# Refining a minibinder against the phosphocarrier protein HPr

The starting design was a 93-residue minibinder that rested its first two helices against a largely helical face of the phosphocarrier protein HPr from Actinomycetota. All structures and binding effects here were predicted by a model, so experiments might show something different.

Target sequence: MPERDVMLDNEVGLHARPAAVFSKAAARFESAVTVVKSDEEANAKSVLSVLKLDIRKGDSVTIRAEGSDEQEALSELVKVVEDL

Starting binder sequence: SRAEVRENIALVRRFGGDLIAKAAADGEAIPDQVEAFKVIIREGAENNAKVSAEIEALIAEHDKDFKNEKDPAKQLRMFKRLRRRALRILRMQ

On the binder's first helix, Asn8 and Leu11 lay against target Leu48, Phe15 met target Ala16 and Leu51, and Glu7 formed a salt bridge with target Lys52. On the second helix, Asp32 and Ala36 met target Arg17, while Val39 and Ile40 covered target Val47. Binder Glu43 hydrogen-bonded to target Ser46 and to the backbone of target Val47 and Leu48.

Each variant was built from the best design so far, called the parent, and compared with it. All edits were in the binder.

## 1. Leu11Phe, Phe15Tyr and Ala36Gly

Together, Leu11Phe, Phe15Tyr and Ala36Gly weakened predicted binding. Binder Phe11 reached target Leu51 and Tyr15 hydrogen-bonded to target His15, but Gly36 lost alanine's contact with target Arg17. The salt bridge from binder Glu7 to target Lys52 also disappeared. The blame could not be assigned to one edit, and the parent was kept.

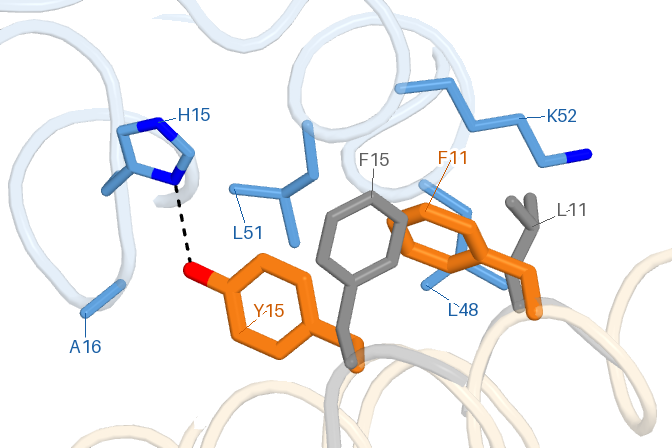
Phe15Tyr and Leu11Phe, with the old binder laid onto the new pose, showing old side chains in gray, new ones in orange and target His15, Ala16, Leu48, Leu51 and Lys52 in blue. Each close-up shows one of several predicted models, with close polar atoms joined by dashes; the text follows the consensus of the predictions, so the two can differ.

## 2. Glu43Leu

Glu43Leu was predicted to be severely damaging and was discarded. The model could no longer place the binder reliably. Glutamate had hydrogen-bonded to target Ser46 and the backbone of Val47 and Leu48. Backbone NH groups at the start of a helix often need an outside acceptor, and a leucine side chain offers none, which probably explained the loss.

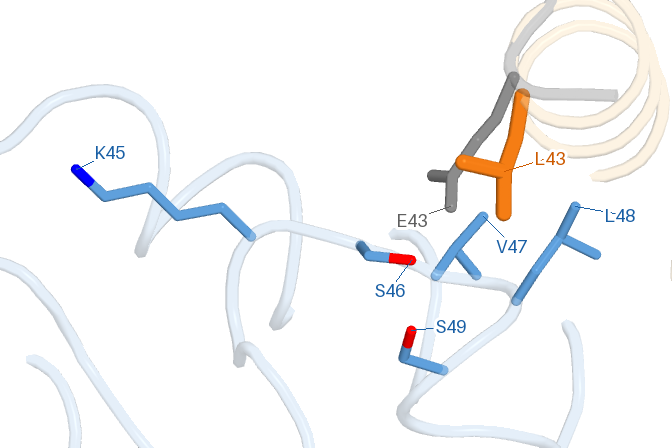
Glu43Leu, laid onto the parent's pose, beside target Ser46, Val47 and Leu48.

## 3. Asn8His

The first-helix edit Asn8His was predicted to be tolerated, with no clear change either way. Histidine lay against target Leu48 as asparagine had, so the ring apparently fitted without adding anything useful. The parent stayed.

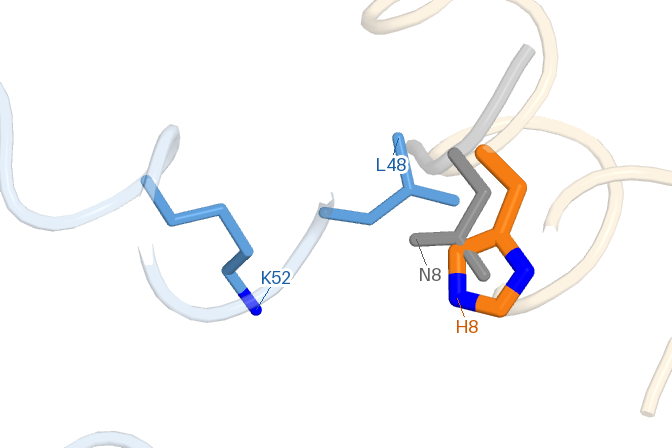
Asn8His near target Leu48 and Lys52.

## 4. Asn8Leu

Predicted affinity held about level with Asn8Leu. Leucine kept the contact with target Leu48, while binder Glu7 stopped resting against target Lys52. A nonpolar side chain might seem a better neighbor for a target leucine, but it brought no net advantage and was not adopted.

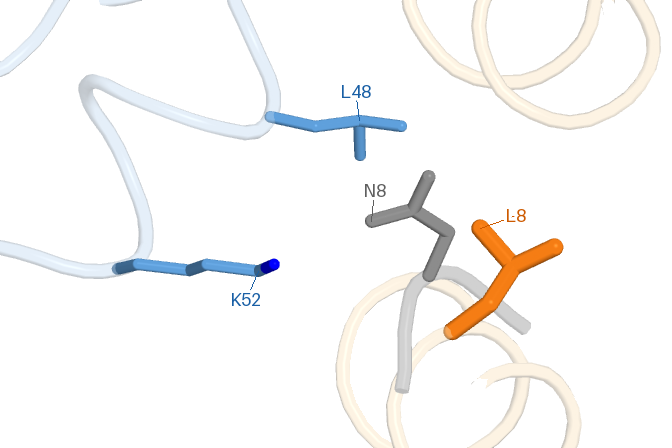
Asn8Leu alongside target Leu48 and Lys52.

## 5. Asn8Met, Val39Leu and Gly44Gln

The combination of Asn8Met, Val39Leu and Gly44Gln was disfavored by the calculation. Binder Gln44 settled against target Leu48, but Met8 found no lasting partner. Binder Val39 had touched target Ala20, Lys24 and Val47, whereas leucine reached only Ala20. Contacts from binder Phe15 to target Ala16 and from binder Ala36 to target Arg17 also went. The larger side chains may jointly have shifted the fit, and none was carried forward.

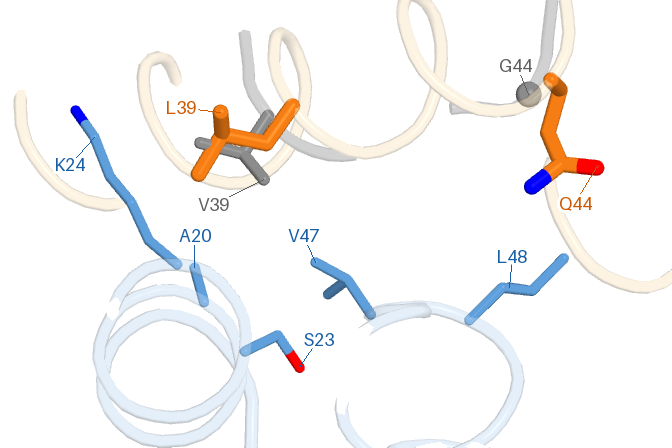
Val39Leu and Gly44Gln with target Ala20, Lys24, Val47 and Leu48.

## 6. Glu43Tyr

With Glu43Tyr, predicted affinity fell steeply, and the parent remained. No dependable bound arrangement emerged. Tyrosine can hydrogen-bond, but a neutral hydroxyl on a bulky ring was probably a poor substitute for a carboxylate beside target Ser46 and the adjoining backbone.

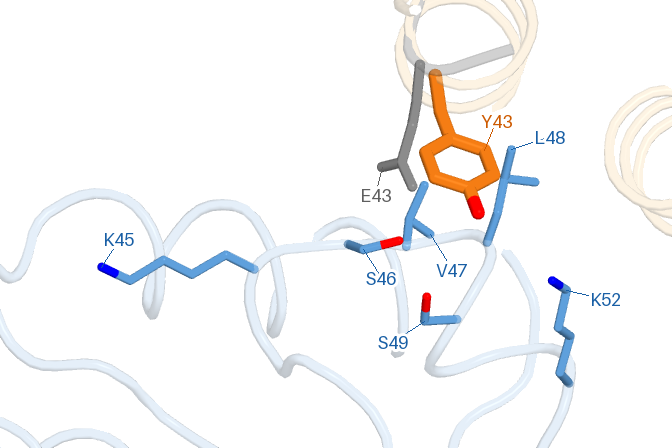
Glu43Tyr, superimposed on the parent's pose, near target Ser46, Val47, Leu48 and Lys52.

## 7. Leu11Phe

On its own, Leu11Phe was predicted to destabilize the complex greatly and was dropped. Leucine had fitted against target Leu48 and Lys52, and with phenylalanine the binder's position became uncertain. The rigid ring may have suited that space less well. It had been accommodated alongside the other edits of variant 1, however, so its cost seemed to depend on its surroundings.

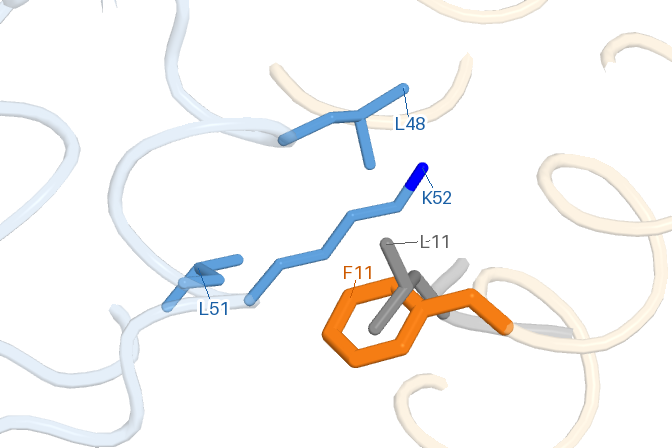
Leu11Phe next to target Leu48, Leu51 and Lys52.

## 8. Asn8Trp

Asn8Trp gave weaker predicted binding and was not kept. Tryptophan still touched target Leu48, and binder Val12 joined it there, so the contacts did not explain the decline. Since histidine and leucine had been tolerated, the size of the indole ring was one possible cause.

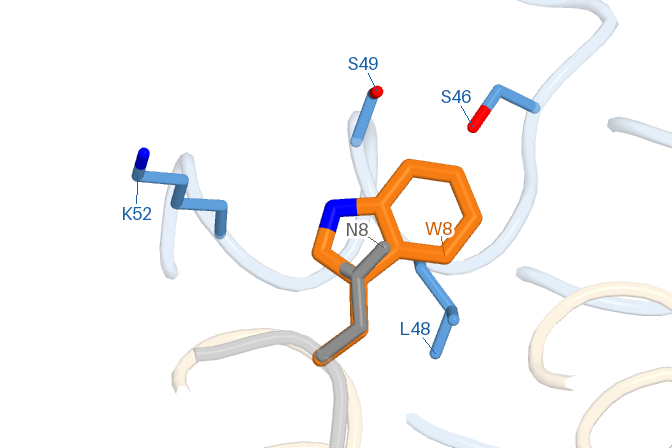
Asn8Trp with target Ser46, Leu48, Ser49 and Lys52.

## 9. Phe15Tyr

Taken alone, Phe15Tyr was predicted to be advantageous. The ring kept its contacts with target Ala16 and Leu51 and now also met target His15. Tyrosine preserves phenylalanine's aromatic surface and adds a polar tip, which plausibly suited the border between a nonpolar patch and a histidine-bearing loop. The same edit had been part of disfavored variant 1, a reminder that a group's result need not apply to each member. This variant became the parent.

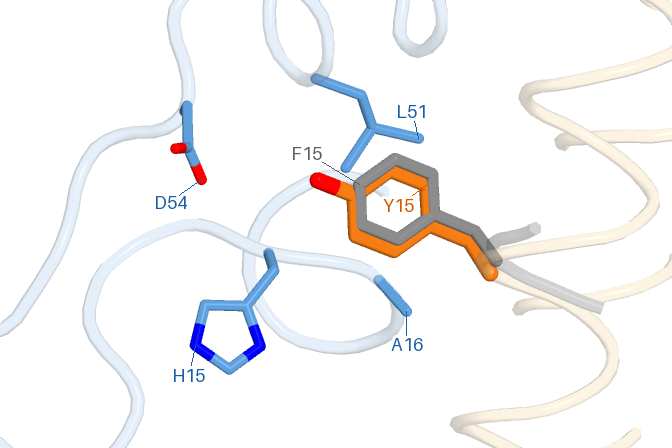
Phe15Tyr beside target His15, Ala16, Leu51 and Asp54.

## 10. Asn8Gln, Ile40Val and Glu43Met

Asn8Gln, Ile40Val and Glu43Met together made predicted binding far weaker and were set aside. The modelled complex was too uncertain for its contacts to be read. Methionine removed the carboxylate facing target Ser46, a likely cause given the earlier edits at binder position 43. A shorter side chain beside target Val47, or the glutamine, could also have contributed.

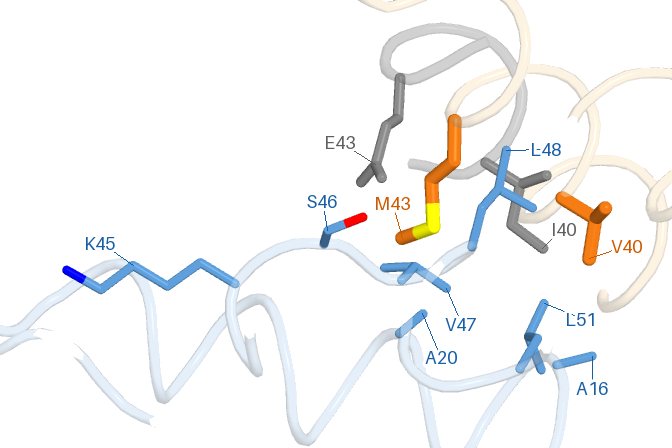
Glu43Met and Ile40Val with target Ala16, Ala20, Ser46, Val47, Leu48 and Leu51.

## 11. Asn8Met, Asp32Ser and Gly44Val

The variant carrying Asn8Met, Asp32Ser and Gly44Val was strongly disfavored by the calculation. It could not be seated on the target with any certainty. Serine removed a charge that had paired with target Arg17, and valine added bulk where glycine had only grazed target Leu48. Either might have mattered, but none of these edits was tested alone. The parent was retained.

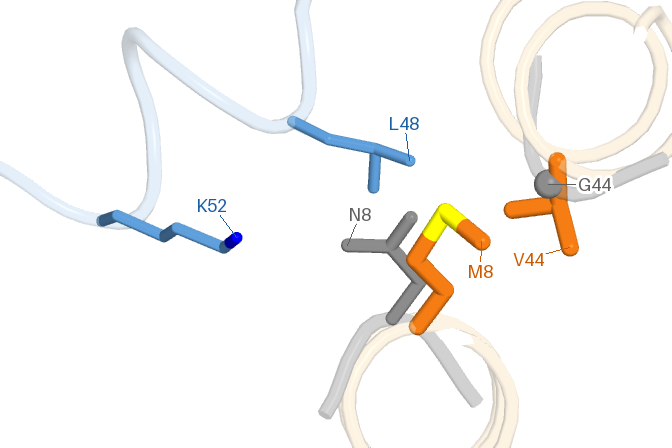
Asn8Met and Gly44Val near target Leu48 and Lys52.

## 12. Asn8Trp

Repeated on the parent containing Tyr15, Asn8Trp was predicted to be highly damaging and was again left out. Tryptophan touched target Ser49 as well as Leu48, and binder Val12 once more reached target Leu48. These contacts offered no explanation, and they showed that touching more of the target did not guarantee stronger predicted binding.

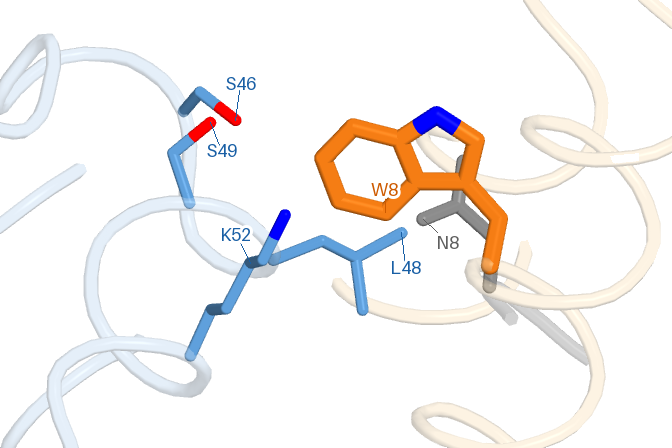
Asn8Trp alongside target Ser46, Leu48, Ser49 and Lys52.

## 13. Lys22Glu, Ala29Glu and Glu43Asp

With Lys22Glu, Ala29Glu and Glu43Asp, predicted affinity rose. Binder Asp43 kept the hydrogen bonds to target Ser46 and the backbone of Val47 and Leu48, using a shorter side chain that may cost less to hold in place. Binder Glu29 formed a new salt bridge with target Arg17, while position 22 stayed out of steady contact.

Elsewhere, binder Val12 met target Leu48, and binder Glu7 lost its salt bridge with target Lys52. The gain could have come from the new ion pair, the shorter acid or the more negative overall charge. All three edits passed into the new parent.

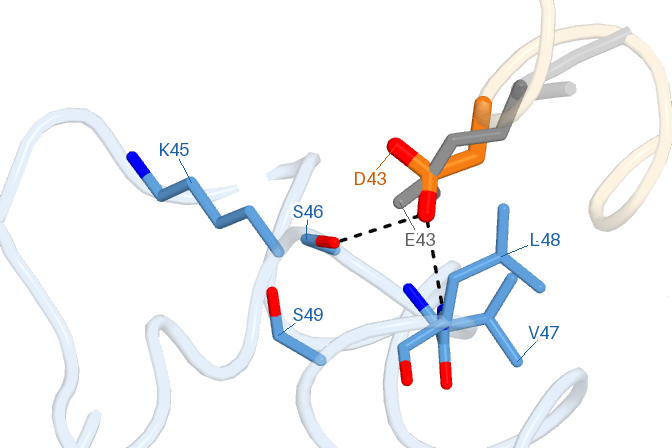
Glu43Asp beside target Ser46, Val47, Leu48 and Ser49.

## 14. Ile40Phe

Ile40Phe, on the second helix, was predicted to stabilize the complex. In the parent, isoleucine touched only target Val47, whereas phenylalanine spanned target Ala16, Val47 and Leu51. The broad ring probably filled this nonpolar patch more completely. Binder Asp32 also came into closer contact with target Arg17. The edit was carried forward.

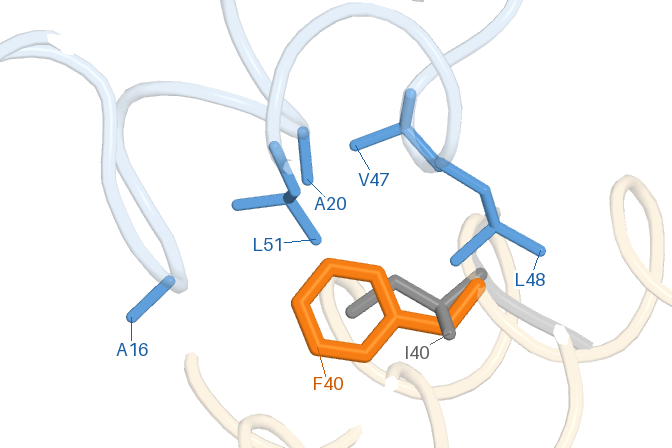
Ile40Phe among target Ala16, Ala20, Val47, Leu48 and Leu51.

## 15. Gln33Met, Ala36Gly and Phe40Tyr

Combining Gln33Met, Ala36Gly and Phe40Tyr lowered predicted affinity sharply. Binder Tyr40 kept the ring's contacts and added a hydrogen bond to the backbone of target Ala16. Target Arg17, however, lost its contacts with binder positions 19 and 36, its slight touch with position 33 and its salt bridge with Glu29. Loosening around that arginine, glycine's low helix propensity or the cost of burying a hydroxyl might each have outweighed the new bond. The parent stood.

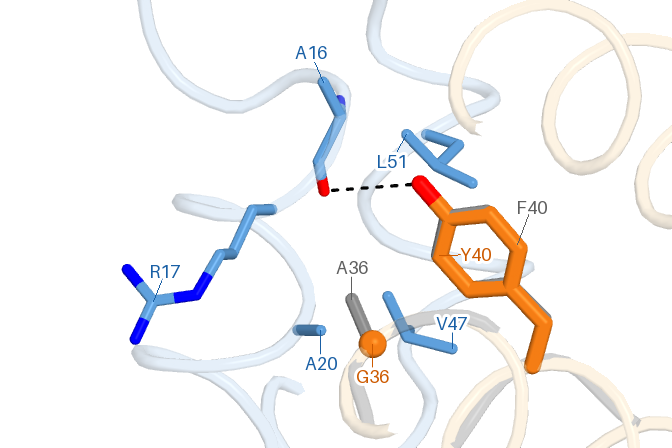
Phe40Tyr and Ala36Gly with target Ala16, Arg17, Ala20, Val47 and Leu51.

## 16. Asp43Leu

Asp43Leu was heavily disfavored by the calculation and was discarded. As with Glu43Leu, the binder had no trustworthy placement. Leucine resembles aspartate in its branching, so the result suggested that the site around target Ser46 called for the carboxylate's charge and hydrogen bonds, with shape alone being insufficient.

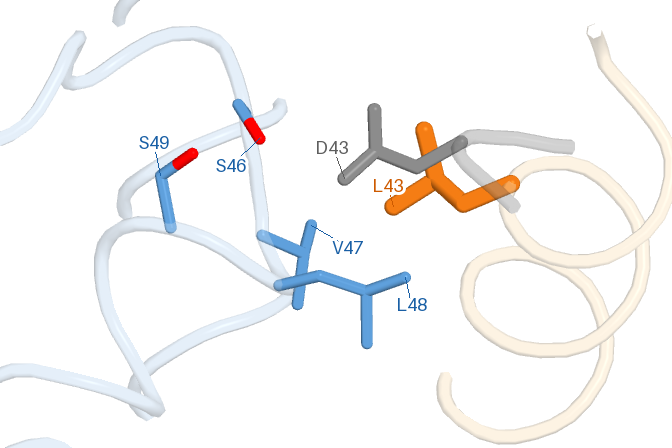
Asp43Leu near target Ser46, Val47, Leu48 and Ser49.

## 17. Ala36Ile

After Ala36Ile, predicted binding was weaker. Isoleucine still touched target Arg17, but binder Leu19 lost contact with target Ala16 and Arg17, and the salt bridge from binder Glu29 broke. The bulkier, branched side chain may have pushed the arginine away from its other partners. Alanine was kept.

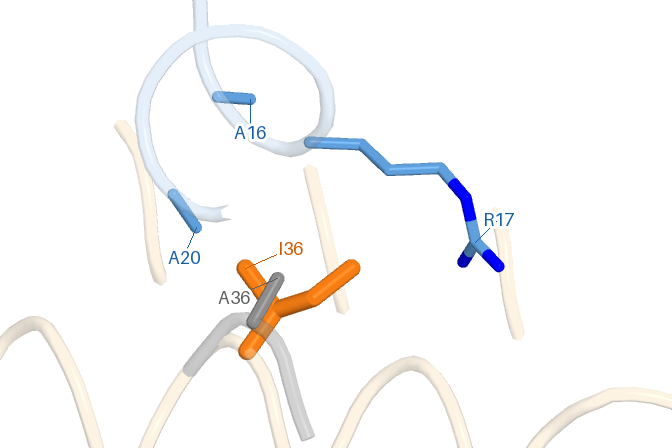
Ala36Ile next to target Ala16, Arg17 and Ala20.

## The best design and what HPr wants from a binder

Variant 14 was the best overall, with far stronger predicted binding than the start and a confidently modelled interface. It carried Phe15Tyr, Lys22Glu, Ala29Glu, Ile40Phe and Glu43Asp.

Final binder sequence: SRAEVRENIALVRRYGGDLIAEAAADGEEIPDQVEAFKVFIRDGAENNAKVSAEIEALIAEHDKDFKNEKDPAKQLRMFKRLRRRALRILRMQ

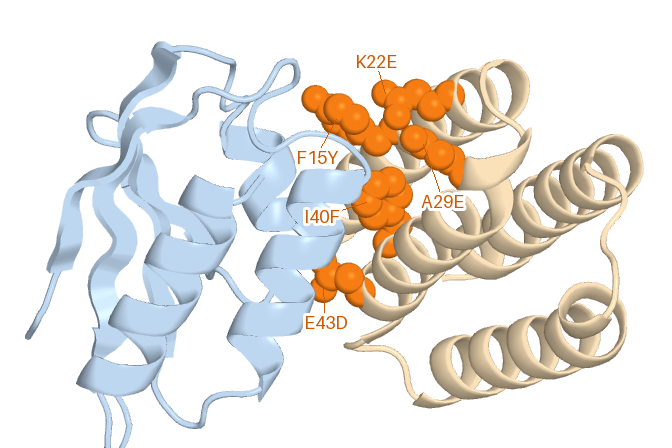
The whole final complex, with the target in pale blue, the binder in pale orange and the side chains that differ from the start as orange spheres.

The predictions most consistently favored an acidic side chain at binder position 43, facing target Ser46 and the backbone of Val47 and Leu48. Aspartate and glutamate both served. They also favored phenylalanine at binder position 40, across target Ala16, Val47 and Leu51, and tyrosine at position 15, between target His15 and Leu51. Each of these rings was supported by a single-edit variant.

Around target Arg17, the favored design combined the negative charges of binder Glu29 and Asp32 with nonpolar Leu19 and a small Ala36. Along target Leu48, it used binder Asn8, Leu11 and Val12, with Glu7 again forming a salt bridge to target Lys52. Binder position 8 also accepted histidine or leucine, without benefit.

The calculations argued against losing the binder's acid at position 43, and against tryptophan at 8, phenylalanine at 11 or isoleucine at 36. Glycine at 36 and tyrosine at 40 appeared only in disfavored combinations, so the case against them was less certain. Overall, the predictions favored added bulk where it reached the patch around target Ala16 and Leu51 while leaving the polar contacts at target Ser46 and Arg17 intact.